# Antibody Fv variants against acyl carrier protein

Target, acyl carrier protein from Bacillota: MVFEKIKGIVEEQLDIDEEITKETSFEDMGVDSLDIFQLVVELEEAFEIEIDDSEAASMKTIGDAVEFVEKKIAK

Starting Fv (chains H: and L:, each numbered sequentially; target residues carry no prefix): VH: EVQLVQSGAEVKKPGSSVKVSCKASGGSSSIIIDSWVRQAPGQGLEWMGGIDPKRGTTNYAQKFQGRVTITADESTSTAYMELSSLRSEDTAVYYCARFELSLRRSSDEAPSWGQGTLVTVSS VL: NFMLTQPHSVSESPGKTVTISCTRSSGSFLSRLVYWYQQRPGSAPTTVIYRGSDRPSGVPDRFSGSIDSSSNSASLTISGLKTEDEADYYCQSLQLRNLLLVFGGGTKLTVL

Predicted starting complex, target first:
Amino acid sequence: MVFEKIKGIVEEQLDIDEEITKETSFEDMGVDSLDIFQLVVELEEAFEIEIDDSEAASMKTIGDAVEFVEKKIAK
Amino acid sequence: EVQLVQSGAEVKKPGSSVKVSCKASGGSSSIIIDSWVRQAPGQGLEWMGGIDPKRGTTNYAQKFQGRVTITADESTSTAYMELSSLRSEDTAVYYCARFELSLRRSSDEAPSWGQGTLVTVSS
Amino acid sequence: NFMLTQPHSVSESPGKTVTISCTRSSGSFLSRLVYWYQQRPGSAPTTVIYRGSDRPSGVPDRFSGSIDSSSNSASLTISGLKTEDEADYYCQSLQLRNLLLVFGGGTKLTVL
């Protein structure tokens, strides 16, 4: 559920045509720091969470984002 | 608070170019976006393009692609918008607007607007 | 790419409350990146709401902003209307990826 929601956000907002899995790296998708900031804002909105600078910096893959969101929601 | 001061009004002939400057003072944040927006007489606000001055990346509205160039000089905290091949329909007030954002939501700044620059294109 | 739709004009009497709507055509609003501007005749716009609902310093608390996810709309509400509130009001969304500003068409507020 969290993965599918994040995947949908990434596909729609970053205009990605390639298959996205939990192993997919943001760097390999060619996204820049503004793309990452946009994604962070979208995750905050969709899941009603807050993400700070250090948390955003630790998100290198889709799987990292999924794990982070799952931890924030479970609290 | 960031303050934006723009260059003065210009009167231009069709076919020429205009370059408007926007100098920022104060403020510094993780993400800075300088945008250019125009307003023709009696019309609404129309986005032209923007720049991330730290990285130099730009994007332009399709309507202005090929005619607009947005640049920034970080050392003087000044952004520039140049519009070429001017037509009478380009008569408008041109605004710069600065967005300053941080990853932490509570540290976002309200956007600042320049005072506007009237560009009149007439024969 | 999406559009923001505002009513062309609204009017109301001093002391009353007005709400100006802003409907997004596709995709959801990101509340943190939703802004409202006031523009008086002959003047540059000024920010009255940012982060969807927050007021910059100096903006009276009778100005408020909200977002309704179910209708995909943002609203600017001005209570205790004063004649000085007569102005054009714009909603705007920011998309960071493209450095893109999307403006609503603007709403002329008349205070009778």
């Amino acid at each position: 559920m969290v993965f599918e929601k994040i995947k949908g956000i990434v596909e729609e907002q970053l205009d990605i045509d390639e298959e996205i899995t939990k192993e997919t790296s943001f760097e390999d998708m060619g996204v820049d720091s503004l793309d990452i900031f946009q994604l962070v804002v979208e995750l905050e909105e969709a899941f009603e969470i807050e993400i700070d600078d250090s948390e955003a910096a630790s998100m290198k893959t889709i799987g990292d984002a999924v794990e982070f969101v799952e931890k924030k929601i479970a609290k | 608070e960031v303050q934006l001061v723009q260059s003065g009004a210009e009167v231009k002939k069709p076919g020429s170019s205009v370059k408007v400057s926007c100098k920022a003072s104060g403020g510094s944040s993780s993400i800075i976006i300088d945008s250019w927006v125009r307003q023709a007489p009696g019309q609404g606000l129309e986005w032209m393009g923007g720049i991330d001055p730290k990285r130099g990346t730009t994007n332009y509205a399709q309507k202005f692609q090929g005619r607009v160039t947005i640049t920034a000089d970080e050392s003087t905290s000044t952004a520039y918008m140049e519009l070429s091949s001017l037509r009478s329909e380009d008569t408008a007030v041109y605004y710069c607007a600065r967005f300053e954002l941080s990853l932490r939501r509570s540290s976002d700044e309200a956007p600042s607007w320049g005072q506007g620059t009237l560009v009149t294109v007439s024969s | 790419n999406f559009m923001l739709t505002q009513p062309h004009s609204v009017s109301e009497s001093p002391g009353k409350t007005v709400t100006i709507s802003c409907t997004r055509s596709s995709g959801s609003f990101l509340s943190r990146l939703v802004y409202w501007y006031q523009q008086r005749p002959g003047s540059a716009p000024t920010t009255v709401i940012y982060r969807g609902s927050d007021r910059p310093s100096g903006v009276p608390d009778r100005f408020s902003g909200s977002i309704d996810s179910s209708s995909n709309s943002a609203s600017l509400t001005i209570s205790g209307l004063k004649t000085e509130d007569e102005a054009d009001y714009y909603c705007q969304s920011l998309q960071l990826r493209n450095l893109l500003l999307v403006f609503g068409g603007g709403t002329k507020l008349t205070v009778l």

All structures and changes in binding described here were predicted, not measured.

## H:S102Y/L:R32Y

H:S102 grazed F37, while L:R32 lay against F37 and V41 and formed a salt bridge with E44. With tyrosine at both positions, the modelled interface deteriorated sharply from the starting reference. The variant could not be placed reliably. Losing the charge pair may have mattered, but the changes were not separated.

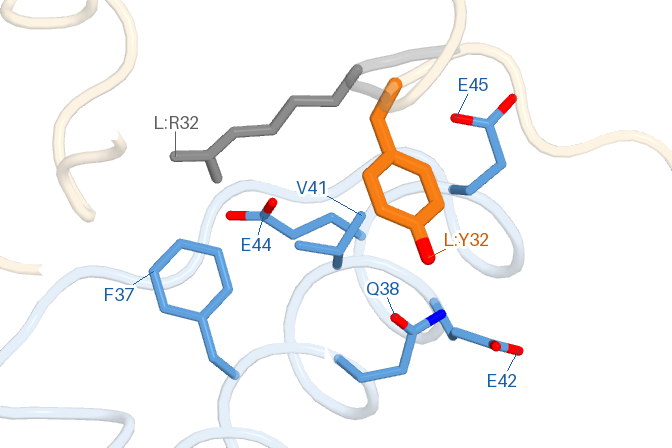
L:R32Y overlaid on the reference pose, with the old side chain gray, the new one orange, and target residues including F37, V41 and E44 blue. In every panel, a dashed line is a polar contact in that particular model; the text counts only contacts that most of the models share.

## L:L30Y

L:L30, in CDR-L1, rested on the helical residues V41, E42 and E45. The tyrosine variant was predicted to bind worse. Its pose was uncertain, so a poor fit of the larger ring is only a guess.

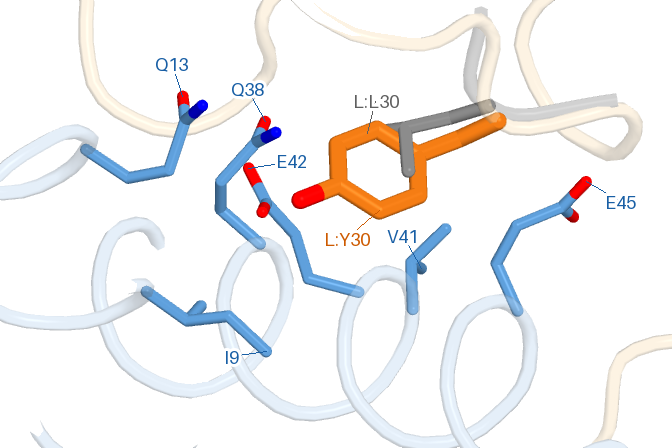
L:L30Y overlaid on the reference pose near V41, E42 and E45.

## L:Q95Y

L:Q95, in CDR-L3, made only glancing contact with Q38. Tyrosine was superior by the score, and this variant became the reference. The ring brushed Q13 as well as Q38, suggesting useful extra reach, though such faint contacts explain little.

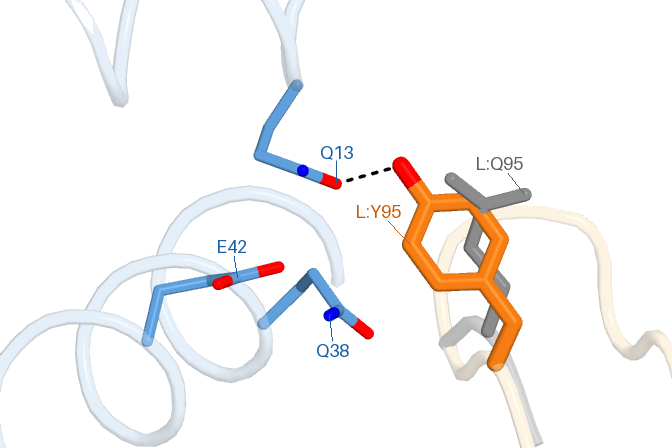
L:Q95Y beside Q13, Q38 and E42.

## H:R55L/H:L103F

H:R55, in CDR-H2, paired with D32 and touched L34; H:L103, in CDR-H3, met F37 and D53. The modelled interface improved, and both changes were carried forward.

H:L55 only skimmed S33 and L34, but H:F103 spread across F37, V40, D52, D53 and A56. H:R104 gained salt bridges to E50 and D52, and L:Y95 a hydrogen bond to the Q13 backbone. Fuller packing by the aromatic ring may have contributed, although neither change was tested alone.

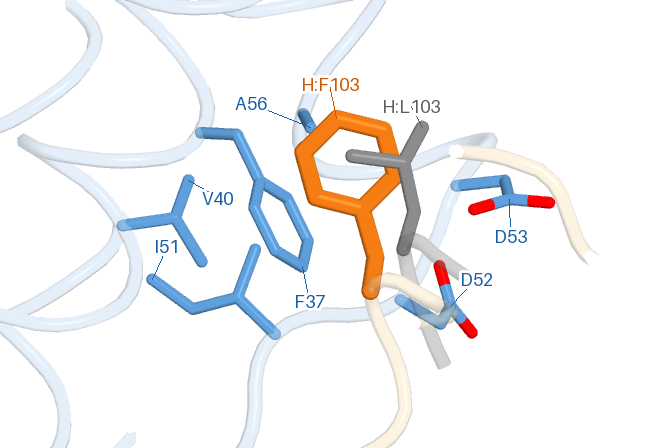
H:L103F among F37, V40, D52, D53 and A56.

## L:R32I

In this reference, L:R32 of CDR-L1 contacted V41 and paired with E44. Isoleucine made predicted binding far worse. It kept the V41 contact but could not form the salt bridge, and contacts rearranged elsewhere, with L:R97 leaving Q38. Hydrophobic contact alone was apparently insufficient here.

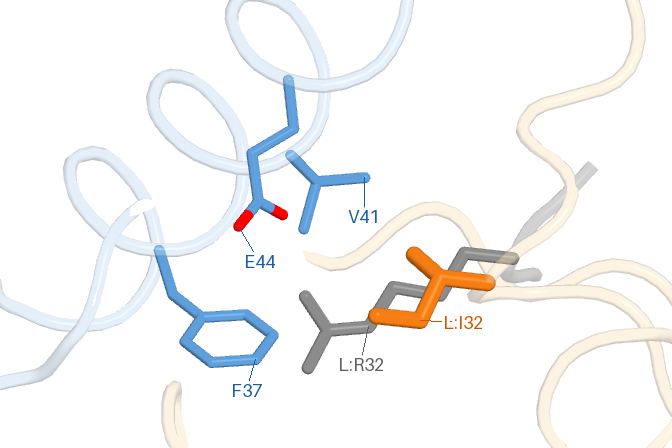
L:R32I with F37, V41 and E44.

## L:L96V

L:L96 sat against F37 and Q38, and its backbone hydrogen-bonded to Q38. The valine variant was predicted to bind better and became the reference. L:V96 kept the backbone bond and now met L34 and F37. H:T57 reached L34, H:F103 reached I36 and L:Y95 gained a hydrogen bond to Q13, while H:R104 lost its salt bridges. The shorter side chain may have let neighbouring loops settle closer.

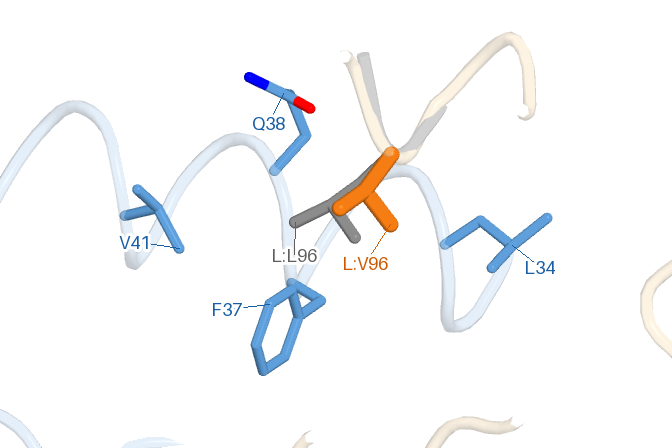
L:L96V next to L34, F37 and Q38.

## H:S102K/L:R32A

H:S102 lightly touched F37 and D53, and L:R32 engaged F37, V41 and E44. This variant was far inferior by the score. The pose shifted, leaving H:K102 grazing D35 and Q38 and L:A32 without a consistent partner. Removing the arginine is a plausible cause, though the lysine could also have contributed.

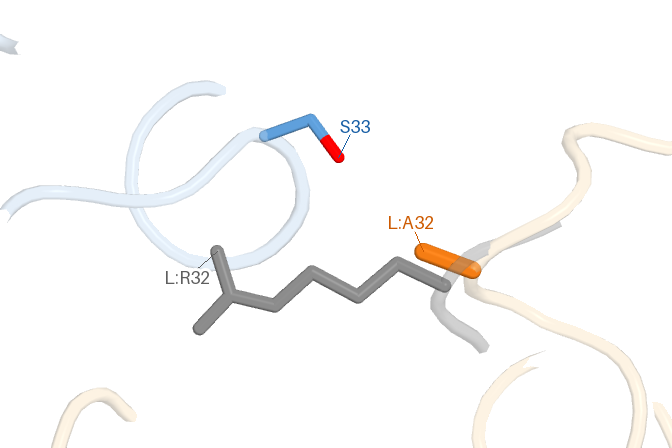
L:R32A with target S33, the reference binder overlaid on the variant's pose.

## H:D52M/L:R97L

H:D52 touched L34. L:R97 lay along L14, D35 and Q38, with a salt bridge to D35 and hydrogen bonds to Q38 and the Q13 backbone. Replacing both caused a large deterioration in the modelled interface.

H:M52 still met L34, but H:L55, H:T57 and L:L99 lost it. L:L97 retained only packing against D35 and Q38. Both the missing polar bonds and the disturbance around L34 may have counted.

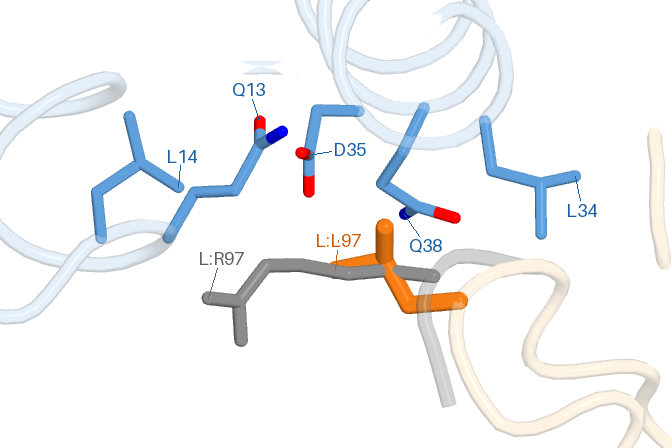
L:R97L near Q13, L14, D35 and Q38.

## H:I31M/L:S31K

H:I31, in CDR-H1, covered L34 and F37, while L:S31 hydrogen-bonded to E45 through its side chain and backbone. The variant was predicted to bind much worse. No dependable pose emerged, so contacts could not show whether either longer side chain was responsible.

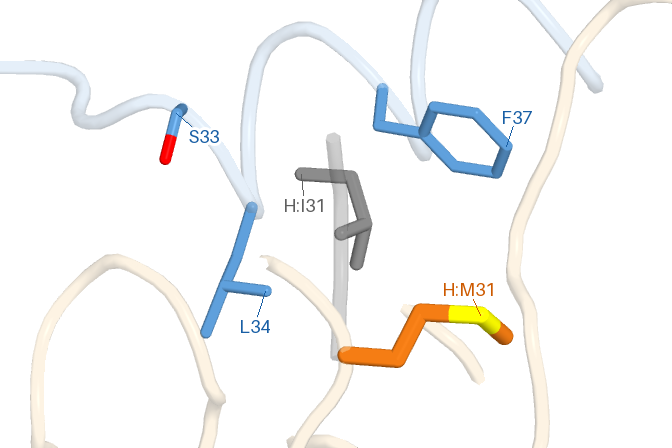
H:I31M overlaid on the reference pose by S33, L34 and F37.

## L:R32W

L:R32 stretched over F37 and V41 to pair with E44. By the score, tryptophan was greatly inferior. It lost those contacts and merely brushed E45. A rigid, neutral ring probably could not replace a flexible chain with a charged tip.

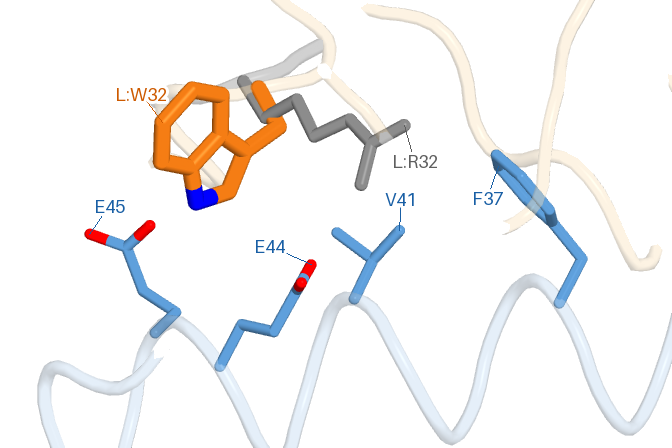
L:R32W with F37, V41, E44 and E45.

## H:R104S

H:R104, in CDR-H3, now had only marginal contact with I51, D52 and D53. With serine the modelled interface improved, giving a new reference. H:S104 nestled against D52 and hydrogen-bonded with D53 through both backbone and side-chain atoms. A small hydroxyl residue seemed to suit this acidic edge better than a long, loosely engaged cation.

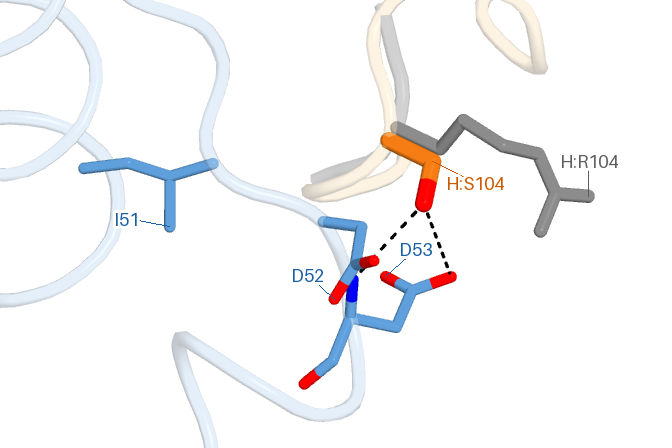
H:R104S alongside I51, D52 and D53.

## H:L55K/L:L33I

H:L55 leaned on D32 and L34, and L:L33 on V41. Predicted binding was worse for the pair. H:K55 formed a salt bridge with D32 but left L34, while L:I33 stayed on V41. H:T57 also lost L34, and L:Y95 and L:R97 lost hydrogen bonds to Q13. The new charge pair apparently did not offset these losses.

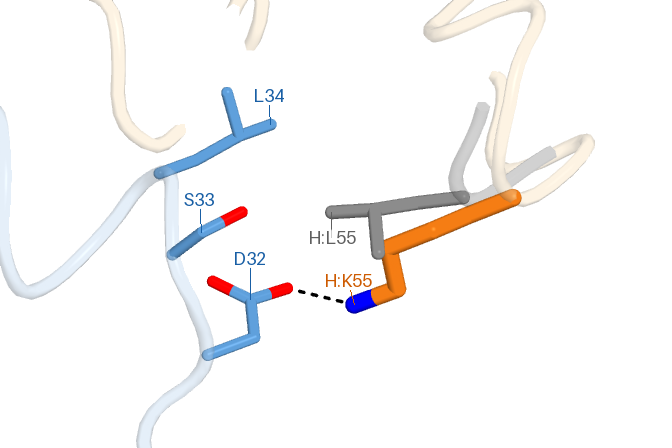
H:L55K beside D32, S33 and L34.

## L:L99F

L:L99, in CDR-L3, was among the residues surrounding L34. The modelled interface deteriorated with phenylalanine. The ring still met L34, but H:L55 lost D32 and L34, and H:I31 lost S33, suggesting that its bulk displaced heavy-chain neighbours.

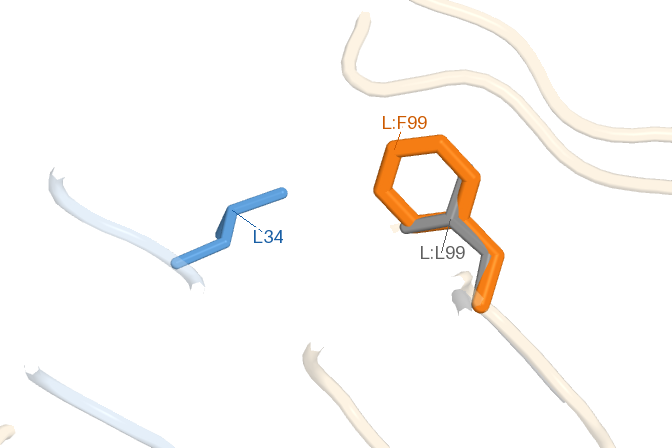
L:L99F with target L34.

## L:L99I

The same leucine against L34 was changed to isoleucine. Predicted binding was essentially unchanged, and the reference kept leucine. L:I99 preserved the contact, as might be expected of an aliphatic side chain of equal size.

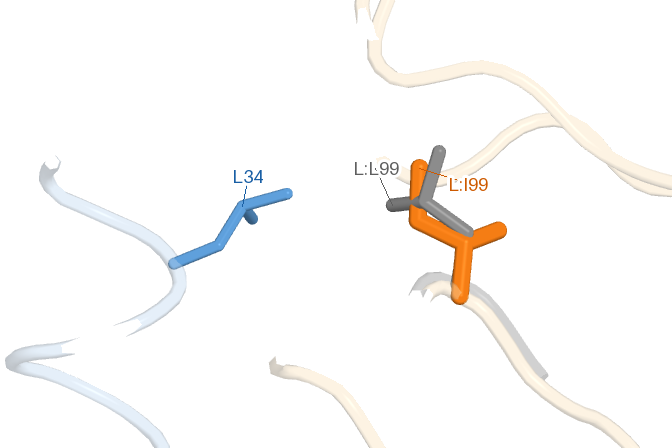
L:L99I with target L34.

## L:Y95Q

L:Y95, which hydrogen-bonded to Q13 and rested on Q38, was returned to glutamine. The variant was about level by the score, so tyrosine stayed. L:Q95 only grazed Q38, which leaves the tie unexplained. Tyrosine's earlier advantage may have faded as the surrounding interface changed.

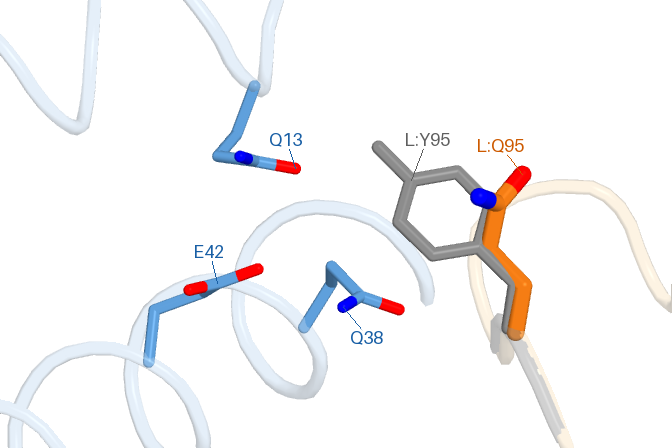
L:Y95Q near Q13, Q38 and E42.

## H:T57M/L:L30K

H:T57 touched L34, and L:L30 lay over V41, E42 and E45. This combination was predicted to bind worse. Both new residues kept those partners, and L:K30 added a salt bridge to E42, but L:R32 lost V41. That loss may have mattered, though the contacts do not single out either change.

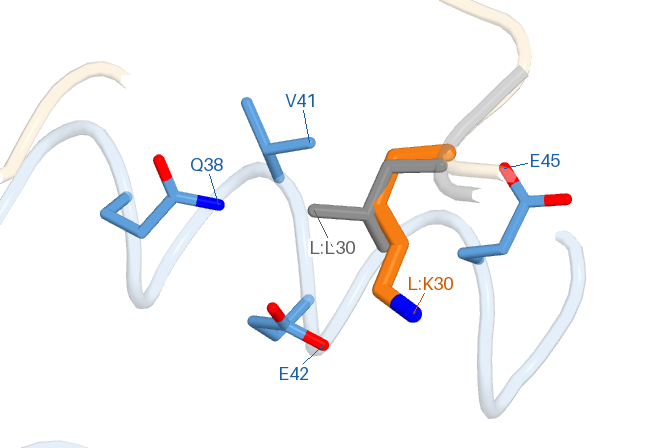
L:L30K by V41, E42 and E45.

## L:Y95D

Aspartate replaced the tyrosine spanning Q13 and Q38. The modelled interface deteriorated severely. L:D95 held no lasting contact, H:T57 lost L34, and H:S104 lost hydrogen bonds to D53. Because glutamine had been tolerated, negative charge near an acidic target is a likelier cause than loss of the ring.

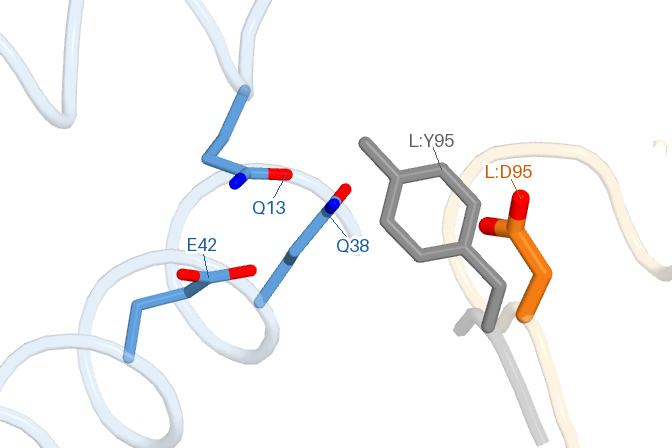
L:Y95D with Q13, Q38 and E42.

## H:F103L/L:L30K

H:F103 contacted I36, F37, V40, D53 and A56, with a backbone hydrogen bond to D53; L:L30 covered V41, E42 and E45. The result was far inferior by the score.

H:L103 gave up V40 and D53. L:K30 paired with E42 but left E45, and L:R32 again lost V41, although L:L33 gained F37. The drop exceeded that of H:T57M/L:L30K, which suggests a role for the phenyl ring without isolating it.

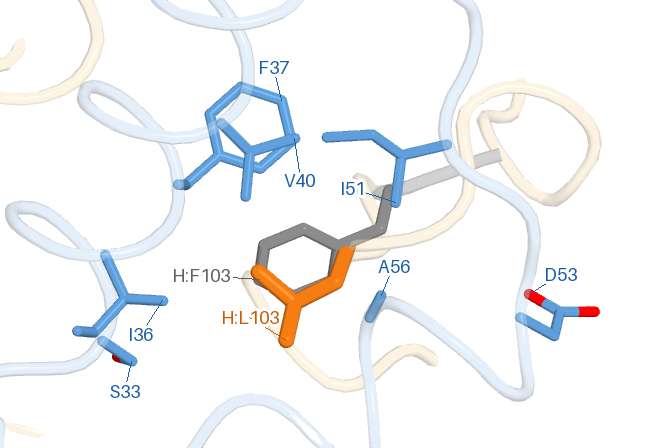
H:F103L among I36, F37, V40, D53 and A56.

## H:R55L/H:L103F/H:R104S/L:Q95Y/L:L96V

The best design combined these retained changes. It had a confidently modelled interface and was predicted to bind far better than the start.

Final sequence: VH: EVQLVQSGAEVKKPGSSVKVSCKASGGSSSIIIDSWVRQAPGQGLEWMGGIDPKLGTTNYAQKFQGRVTITADESTSTAYMELSSLRSEDTAVYYCARFELSFSRSSDEAPSWGQGTLVTVSS VL: NFMLTQPHSVSESPGKTVTISCTRSSGSFLSRLVYWYQQRPGSAPTTVIYRGSDRPSGVPDRFSGSIDSSSNSASLTISGLKTEDEADYYCQSLYVRNLLLVFGGGTKLTVL

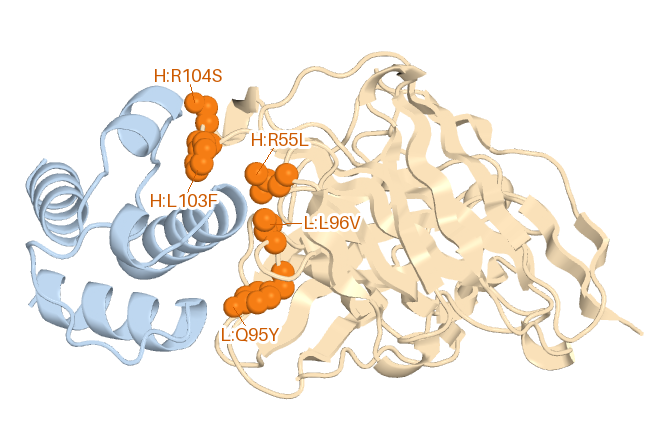
The final complex, with the target pale blue, the binder pale orange, and side chains that differ from the start as orange spheres.

## What the predictions favor

The predictions favor hydrophobic cover over the target's helical L34, F37 and V41, bordered by well-placed polar bonds. The clearest preference was arginine at L:32, which combined packing with the E44 salt bridge; every variant replacing it fared far worse. L:R97, paired with D15 and D35 in the final model, and L:S31, bonded to E45, also appear worth keeping, though each was changed only alongside another residue.

In CDR-H3, the favored combination was an aromatic ring at H:103, reaching I36, F37, V40 and A56, and a small hydrogen-bonding residue at H:104 against D53. Modest aliphatic side chains suited other packing sites: valine at L:96, leucine or isoleucine at L:99, and leucine at L:30. L:95 accepted neutral tyrosine or glutamine.

The models argue against aromatic bulk at L:30, L:32 or L:99, and against negative charge at L:95. Added positive charge was no shortcut on this acidic target: variants with lysine at H:55 or L:30 gained salt bridges but lost packing on L34 or V41, and were predicted to bind worse.